Stepwise side-chain swaps in a minibinder against a DUF1934 domain-containing protein

The target is a DUF1934 domain-containing protein from Oscillospiraceae.

Target sequence: MEERYIITVIGKQTVDGESDKIEVFTAGDMTVEDGRITITYPEYPEDRPELKTETTVTLENGVLSIDRQGEMSSHLILEKGKRHECLYNTPMGQMFIGIFTDDIKVDLDEHGGAITAAYQLDFNRTVVSYNEFYISVKEK

Starting binder sequence: MRRRRRRGGFPPLDSAALAKLADKFLRLLQAQKDGKKKLSKEERKELREFRFFIADFLLFGYPDSN

The predicted pose of the binder on its target:
Amino acid sequence: MEERYIITVIGKQTVDGESDKIEVFTAGDMTVEDGRITITYPEYPEDRPELKTETTVTLENGVLSIDRQGEMSSHLILEKGKRHECLYNTPMGQMFIGIFTDDIKVDLDEHGGAITAAYQLDFNRTVVSYNEFYISVKEK
Amino acid sequence: MRRRRRRGGFPPLDSAALAKLADKFLRLLQAQKDGKKKLSKEERKELREFRFFIADFLLFGYPDSN
């Protein structure tokens, strides 16, 4: 993976009116080809480096895909106004989580910018959280 | 790479503990939805913490061992 860009990822979760936030700042890459934007970055848990995860974020035709590969894998599909099911694989079992996307906003080109998505997670069709995903890309 | 939390971390879980915890809370969610049994104060608290954990976990993987 080339690391030509600074990647900022922010997740905000809300449960029962209370919110939590996680921020990731890392080096990564972006390509823009024929209406497809692809952003790639790694994550290394500080105390468990064997749990390295490679994340690929793809935006094409209004569909935002987040693919995570490592000891555990997942593939989230975010599409405004639709529910997609995510199969989350772990070494000990599988979890099925539904993702209903309220909105996706894109302000990003080959020079950088950001994507924001708002979505709801459900577990067996029961909503468990309201969530916001933010990713920004800046040339080094 | 830097990863930061704004609030205290959730308990660290390995994959076996995560699968067992997910099964427990699926059962609690279903019981609450069916209206058959009112959850205890402790069960409601655990369910709330799991809801935050799963939201984090999908985008950011395992929580740090803080």

All structures and outcomes described here are computed predictions, and none has been checked by experiment.

Step 1 makes the binder swaps G8→H and I54→L. Loop residue G8 has no steady partner, while I54, in helix 2, rests against target I97. The pair is predicted to boost binding and is carried forward. H8 grazes target D20, and L54 reaches target F123 as well as I97. Leucine may fit this nonpolar patch better, although neither swap is tested alone.

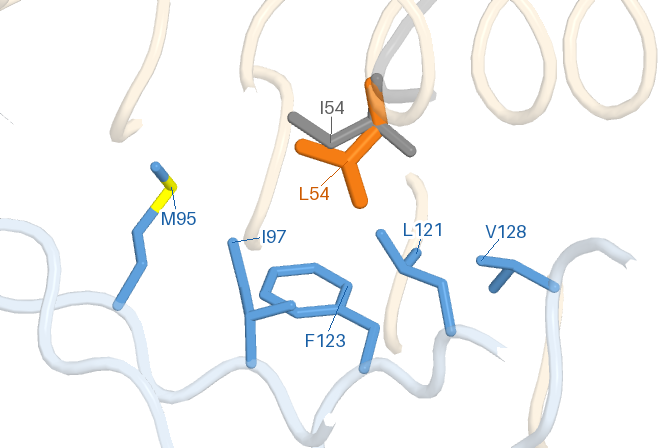
I54→L near target I97, L121 and F123, with the old side chain gray, the new one orange and target residues blue. The close-ups each come from a single predicted structure, whose polar contacts are dashed; some don't hold up in repeat predictions, and the text doesn't count them.

Step 2 combines L26→F in helix 1 with L58→Y in helix 2. L26 touches target F123, and L58 sits among target L76, I97 and L121, with a backbone hydrogen bond to S74. The result is computed to be unfavorable. F26 keeps its partner, but Y58 meets only target Y88 and I97, suggesting that the ring fits poorly where leucine sat.

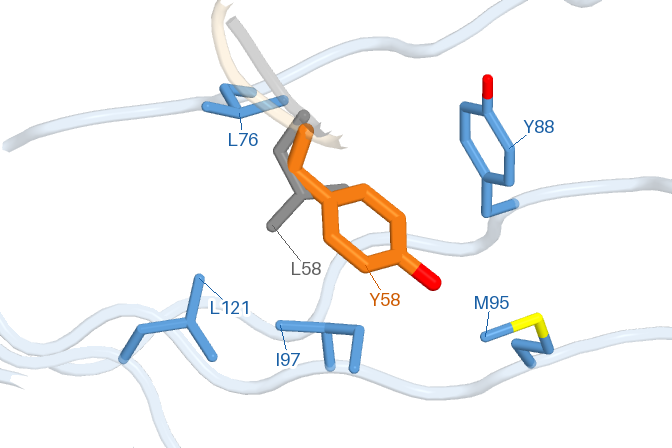
L58→Y with target L76, Y88, I97 and L121.

Step 3 introduces R51→L, L54→I and D64→G. R51, in helix 2, lies against target V15 and V128 and forms a salt bridge with D16. L54 contacts target I97 and F123, and loop residue D64 is near the like-charged target E46. These swaps are predicted to diminish binding. The variant cannot be placed reliably, so lost charge pairing and altered packing are only possible causes.

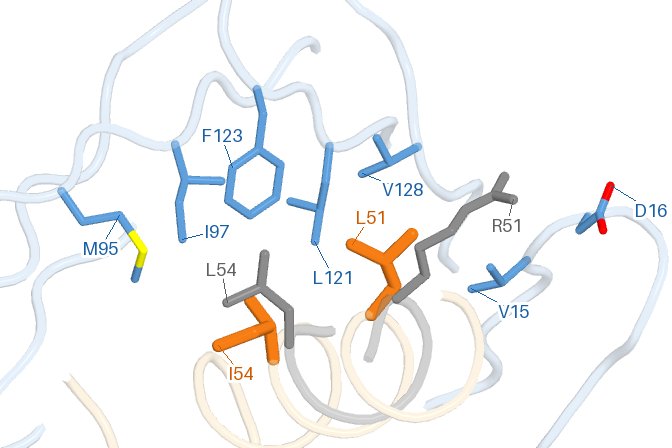
R51→L and L54→I with target V15, D16, I97 and F123.

Step 4 tries R3→K, L26→Y and L54→Q. R3, in the N-terminal loop, is close to the positive target R68. Both leucines touch target F123, and L54 also meets I97. The combination is predicted to be severely damaging, and no dependable binding geometry emerges. A polar amide at position 54 plausibly suits its nonpolar surroundings poorly.

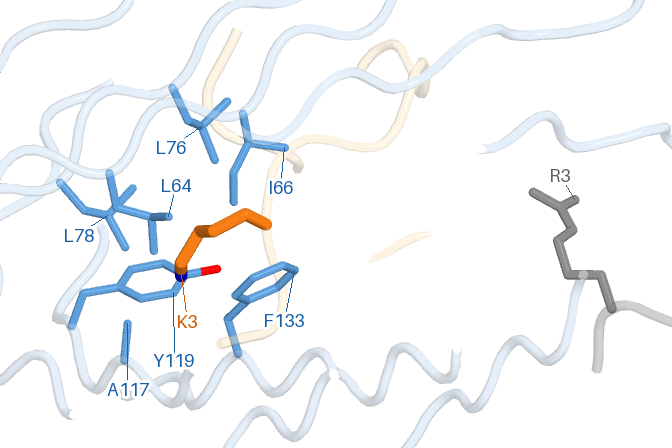
R3→K, with the variant laid onto the earlier design's pose, and target I66, L76, Y119 and F133.

Step 5 changes the same two leucines facing target F123, through L26→I and L54→G. This is predicted to destabilize the complex greatly, leaving the binder's placement uncertain. Glycine removes a packing side chain and tends to loosen helices, and either effect could contribute.

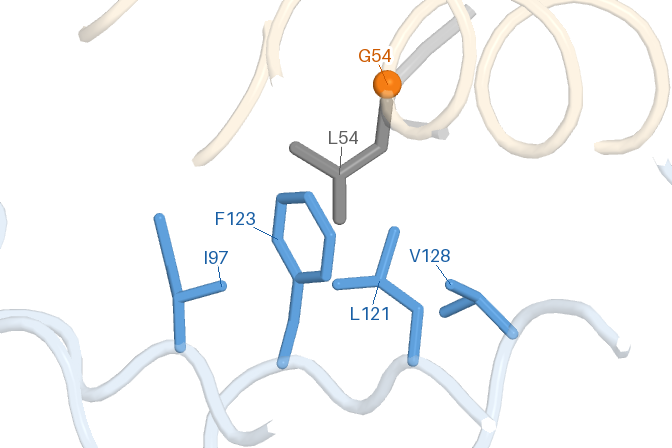
L54→G with target I97, L121, F123 and V128.

Step 6 makes F52→Y, L58→Y and S65→K. F52, in helix 2, spans target Q13, V15, E18, S19 and D20. L58 contacts target L76, I97 and L121, and S65, in the C-terminal loop, hydrogen-bonds to target D47. The set is computed to be strongly unfavorable. With no trustworthy structure, crowding by the larger side chains remains a conjecture.

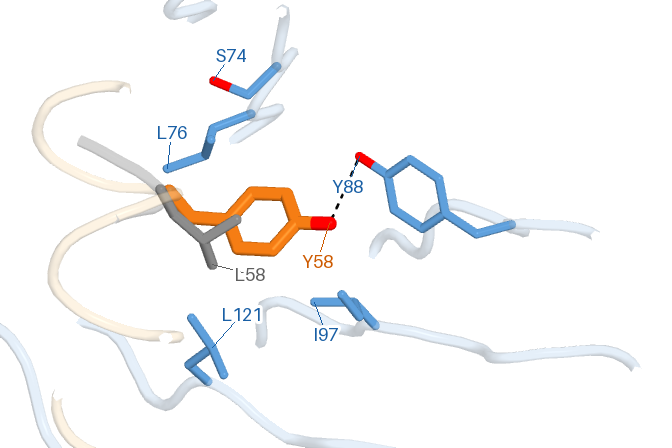
L58→Y with target S74, L76, I97 and L121.

Step 7 pairs A16→L, where helix 1 touches target M92, with F52→T and L58→M, at the sites around target Q13 and I97 respectively. Binding is predicted to diminish. L16 keeps its partner and M58 adds target C86 and Y88, but T52 only brushes target Q13 and V15. Losing the broad aromatic face is a likely cost.

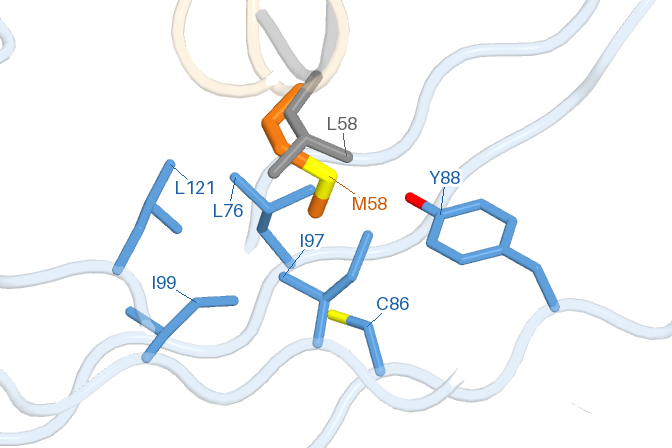
L58→M with target L76, C86, Y88 and I97.

Step 8 introduces M1→Q, A22→E and D56→N. M1 touches target T26, and A22, in helix 1, meets target M95 and F123. D56, in helix 2, hydrogen-bonds to target Q13 while lying near the acidic target D20. The swaps are predicted to be advantageous and join those of step 1 in the best design so far. Q1 makes only faint contact, E22 forms a backbone hydrogen bond with target M92, and N56 bonds to both target Q13 and D20. Replacing charge repulsion with a hydrogen bond is an attractive explanation, though that swap is not isolated.

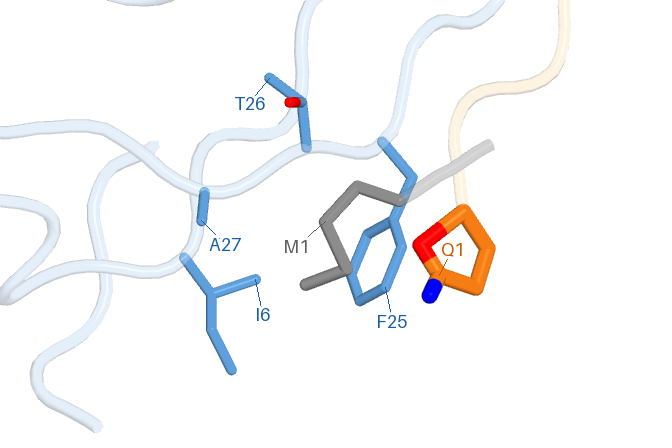
M1→Q with target F25, T26 and A27.

Step 9 tests R2→M and F53→I. R2 pairs through its backbone with target F25, and F53, in helix 2, leans on target P91 and M92. The change is predicted to destabilize the complex. M2 loses the backbone bond and I53 finds no steady partner, so reduced contact at either site may be responsible.

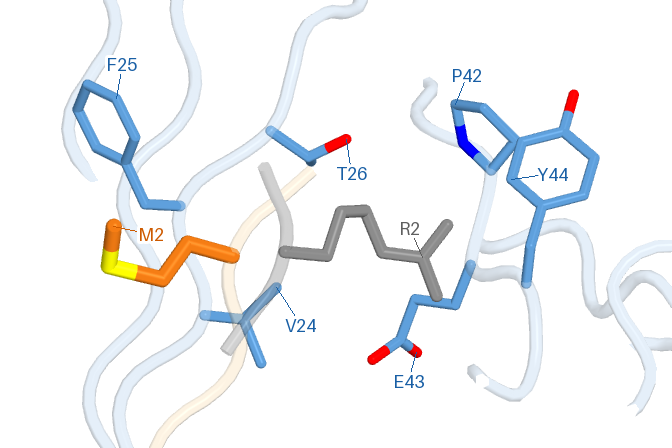
R2→M with target V24, F25 and T26.

Step 10 combines R2→W, again beside target F25, with F57→M. F57, in helix 2, contacts target M72, T90 and P91 and has a backbone hydrogen bond to R68. This is computed to be unfavorable. W2 keeps its backbone pairing and adds packing, whereas M57 touches only target Y88, which points tentatively to the missing ring.

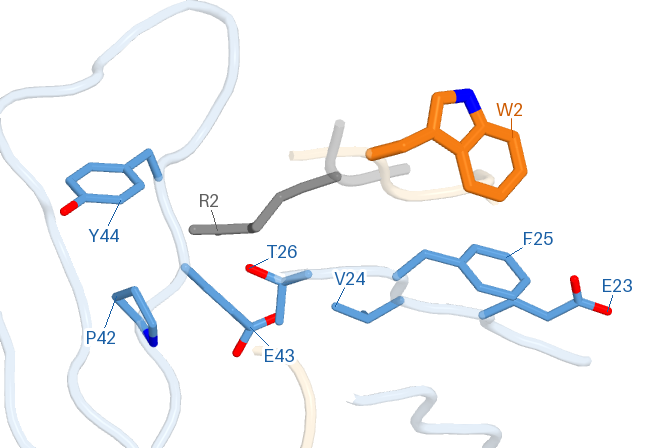
R2→W with target E23, V24, F25 and T26.

Step 11 makes L54→Q and Y62→F. In the best design so far, L54 lies against target M95, I97 and V128, and loop residue Y62 against target L51 and P91. Predicted binding diminishes sharply, and no reliable arrangement is found. As in step 4, a polar group on a hydrophobic patch is the likely liability.

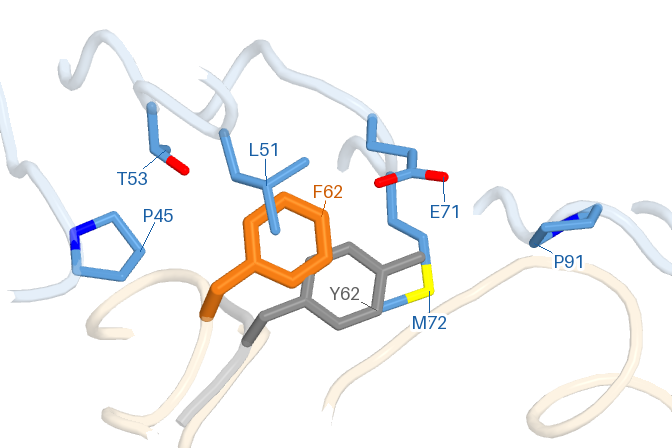
Y62→F with target L51, M72 and P91.

Step 12 tries R2→I, F50→Y and R51→K. R2 pairs with target F25, F50 in helix 2 touches target M92, and R51 bonds to target D16 and the V128 backbone. The swaps are predicted to be tolerated, with essentially no change, and are not kept. I2 and Y50 make only glancing contacts. K51 loses both polar bonds but still lies against target V15 and V128, suggesting that the salt bridge is dispensable in this setting.

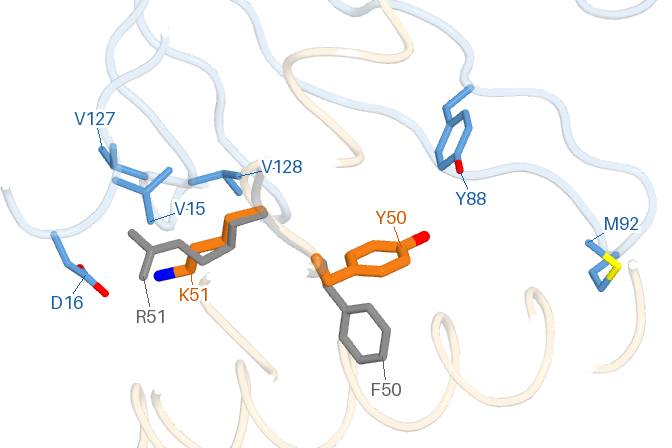
R51→K and F50→Y with target V15, D16, Y88 and V128.

Step 13 introduces F52→Y and A55→W in helix 2, where both original residues contact target Q13. The pair is predicted to be highly damaging and yields no credible placement. Tryptophan may not fit the space of an alanine, although the tyrosine, also present in step 6, could share the blame.

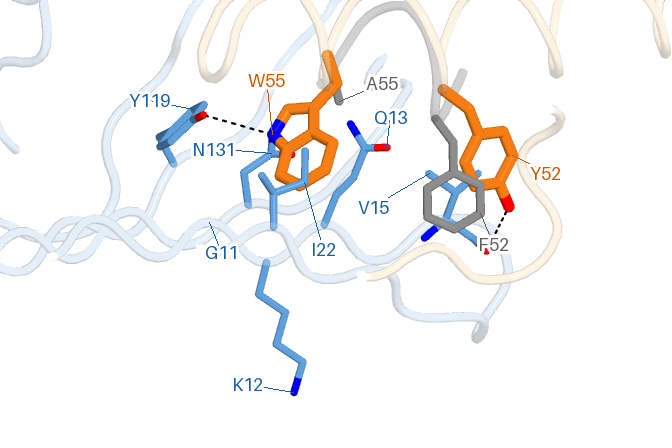
A55→W and F52→Y with target G11, Q13, V15 and I22.

Step 14 tests E22→I and F60→Y. Binder E22 bonds to the backbone of target M92, and F60, at the end of helix 2, covers target V9, G11, I22, V24 and E43. The outcome is computed to be unfavorable. The new isoleucine skims target M95, and Y60 retains only target I22. Its hydroxyl may push the ring off a largely nonpolar strand surface.

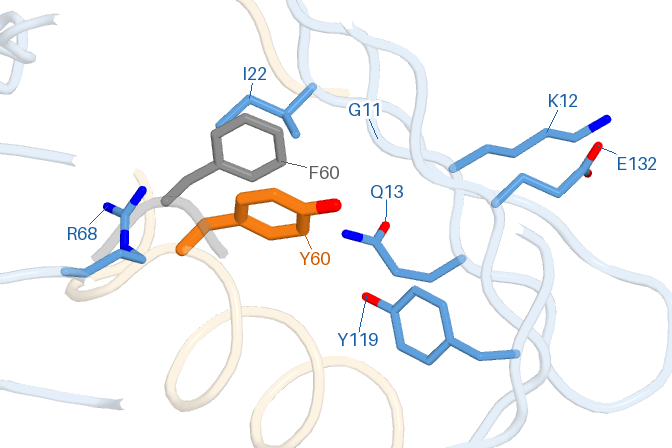
F60→Y with target G11, Q13, I22 and Y119.

Step 15 makes L26→M, F52→I and S65→M. The original residues contact target F123, the stretch from Q13 to D20, and D47, respectively. The set is predicted to diminish binding. M26 keeps its partner, I52 reaches only target Q13 and V15, and M65 loses the hydrogen bonds. Reduced coverage at position 52 echoes step 7 and may again contribute.

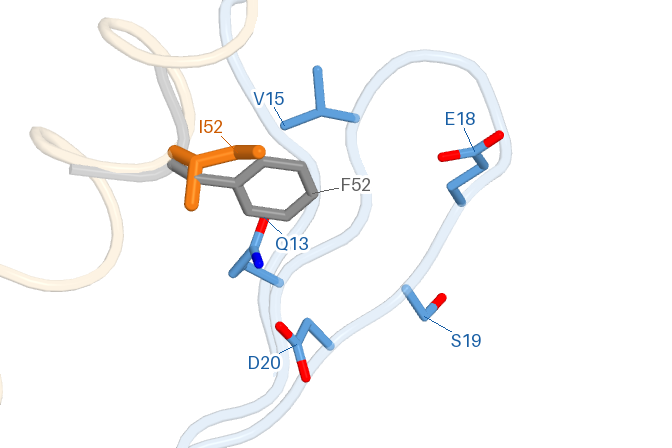
F52→I with target Q13, V15, E18, S19 and D20.

Step 16 combines R7→H, L58→A and Y62→H. Loop residue R7 grazes target D20, L58 meets target Y88, I97 and L121, and Y62 touches target L51 and P91. Together they are predicted to destabilize the complex. H7 stays peripheral and H62 shifts to target M72. A58 still hydrogen-bonds through its backbone but falls short of target I97 and L121, probably leaving that site underfilled.

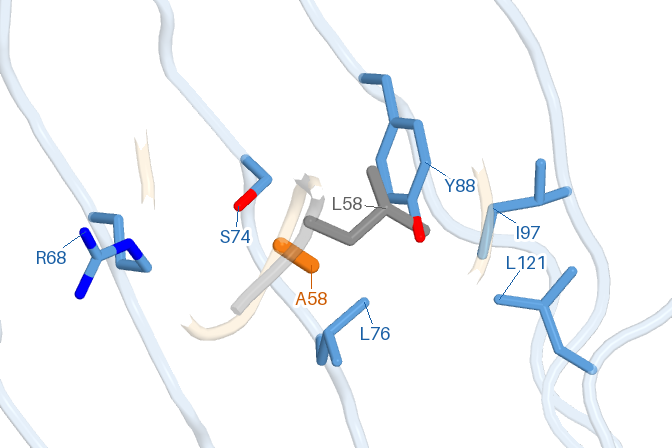
L58→A with target L76, Y88, I97 and L121.

Step 17 introduces L26→P and K33→A in helix 1, where the old residues rest on target F123 and T126, respectively. The pair is predicted to boost binding greatly and is kept. P26 still contacts target F123, while A33 scarcely reaches T126. Binder E22 gains a hydrogen bond to target Y88 and packing against Y88 and T90, as some contacts with target P91 and M92 disappear. Proline may bend the helix and reposition E22, but the two swaps cannot be separated, and their own contacts do not explain the gain.

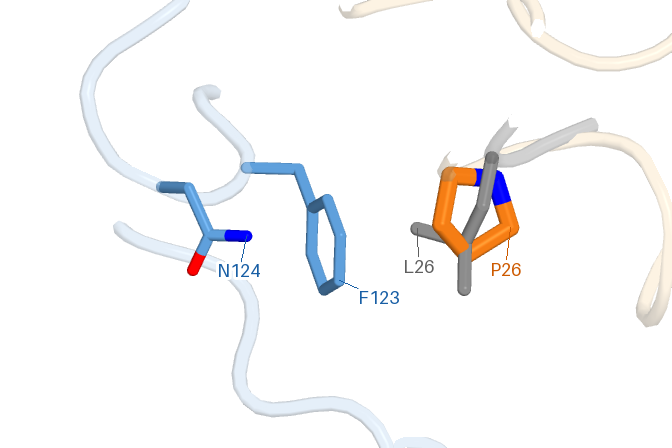
L26→P with target F123 and N124.

The best design overall carries M1→Q, G8→H, A22→E, L26→P, K33→A, I54→L and D56→N, and is computed to be far more favorable than the start.

Final binder sequence: QRRRRRRHGFPPLDSAALAKLEDKFPRLLQAQADGKKKLSKEERKELREFRFFLANFLLFGYPDSN

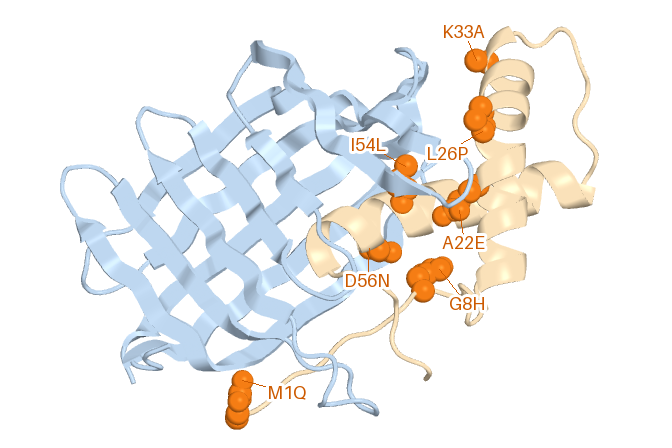
The whole final complex, with the target pale blue, the binder pale orange and side chains that differ from the start as orange spheres.

The predictions favor an interface carried by binder helix 2, although every preference is inferred from grouped swaps. Leucines suit positions 54 and 58, against the hydrophobic surface of target L76, Y88, I97 and L121. Phenylalanines at 52, 53, 57 and 60 provide broad packing, with a small alanine at 55. A neutral amide at 56 suits target Q13 and D20, and a long basic side chain at 51 suits the region around target V15 and D16. In helix 1, the favored combination is proline at 26 and alanine at 33, with glutamate at 22 reaching target Y88.

The predictions argue against glutamine or glycine at binder position 54, tyrosine at 52, 58 or 60, smaller side chains at 52 or 58, bulk at 55, and an acidic residue facing target D20.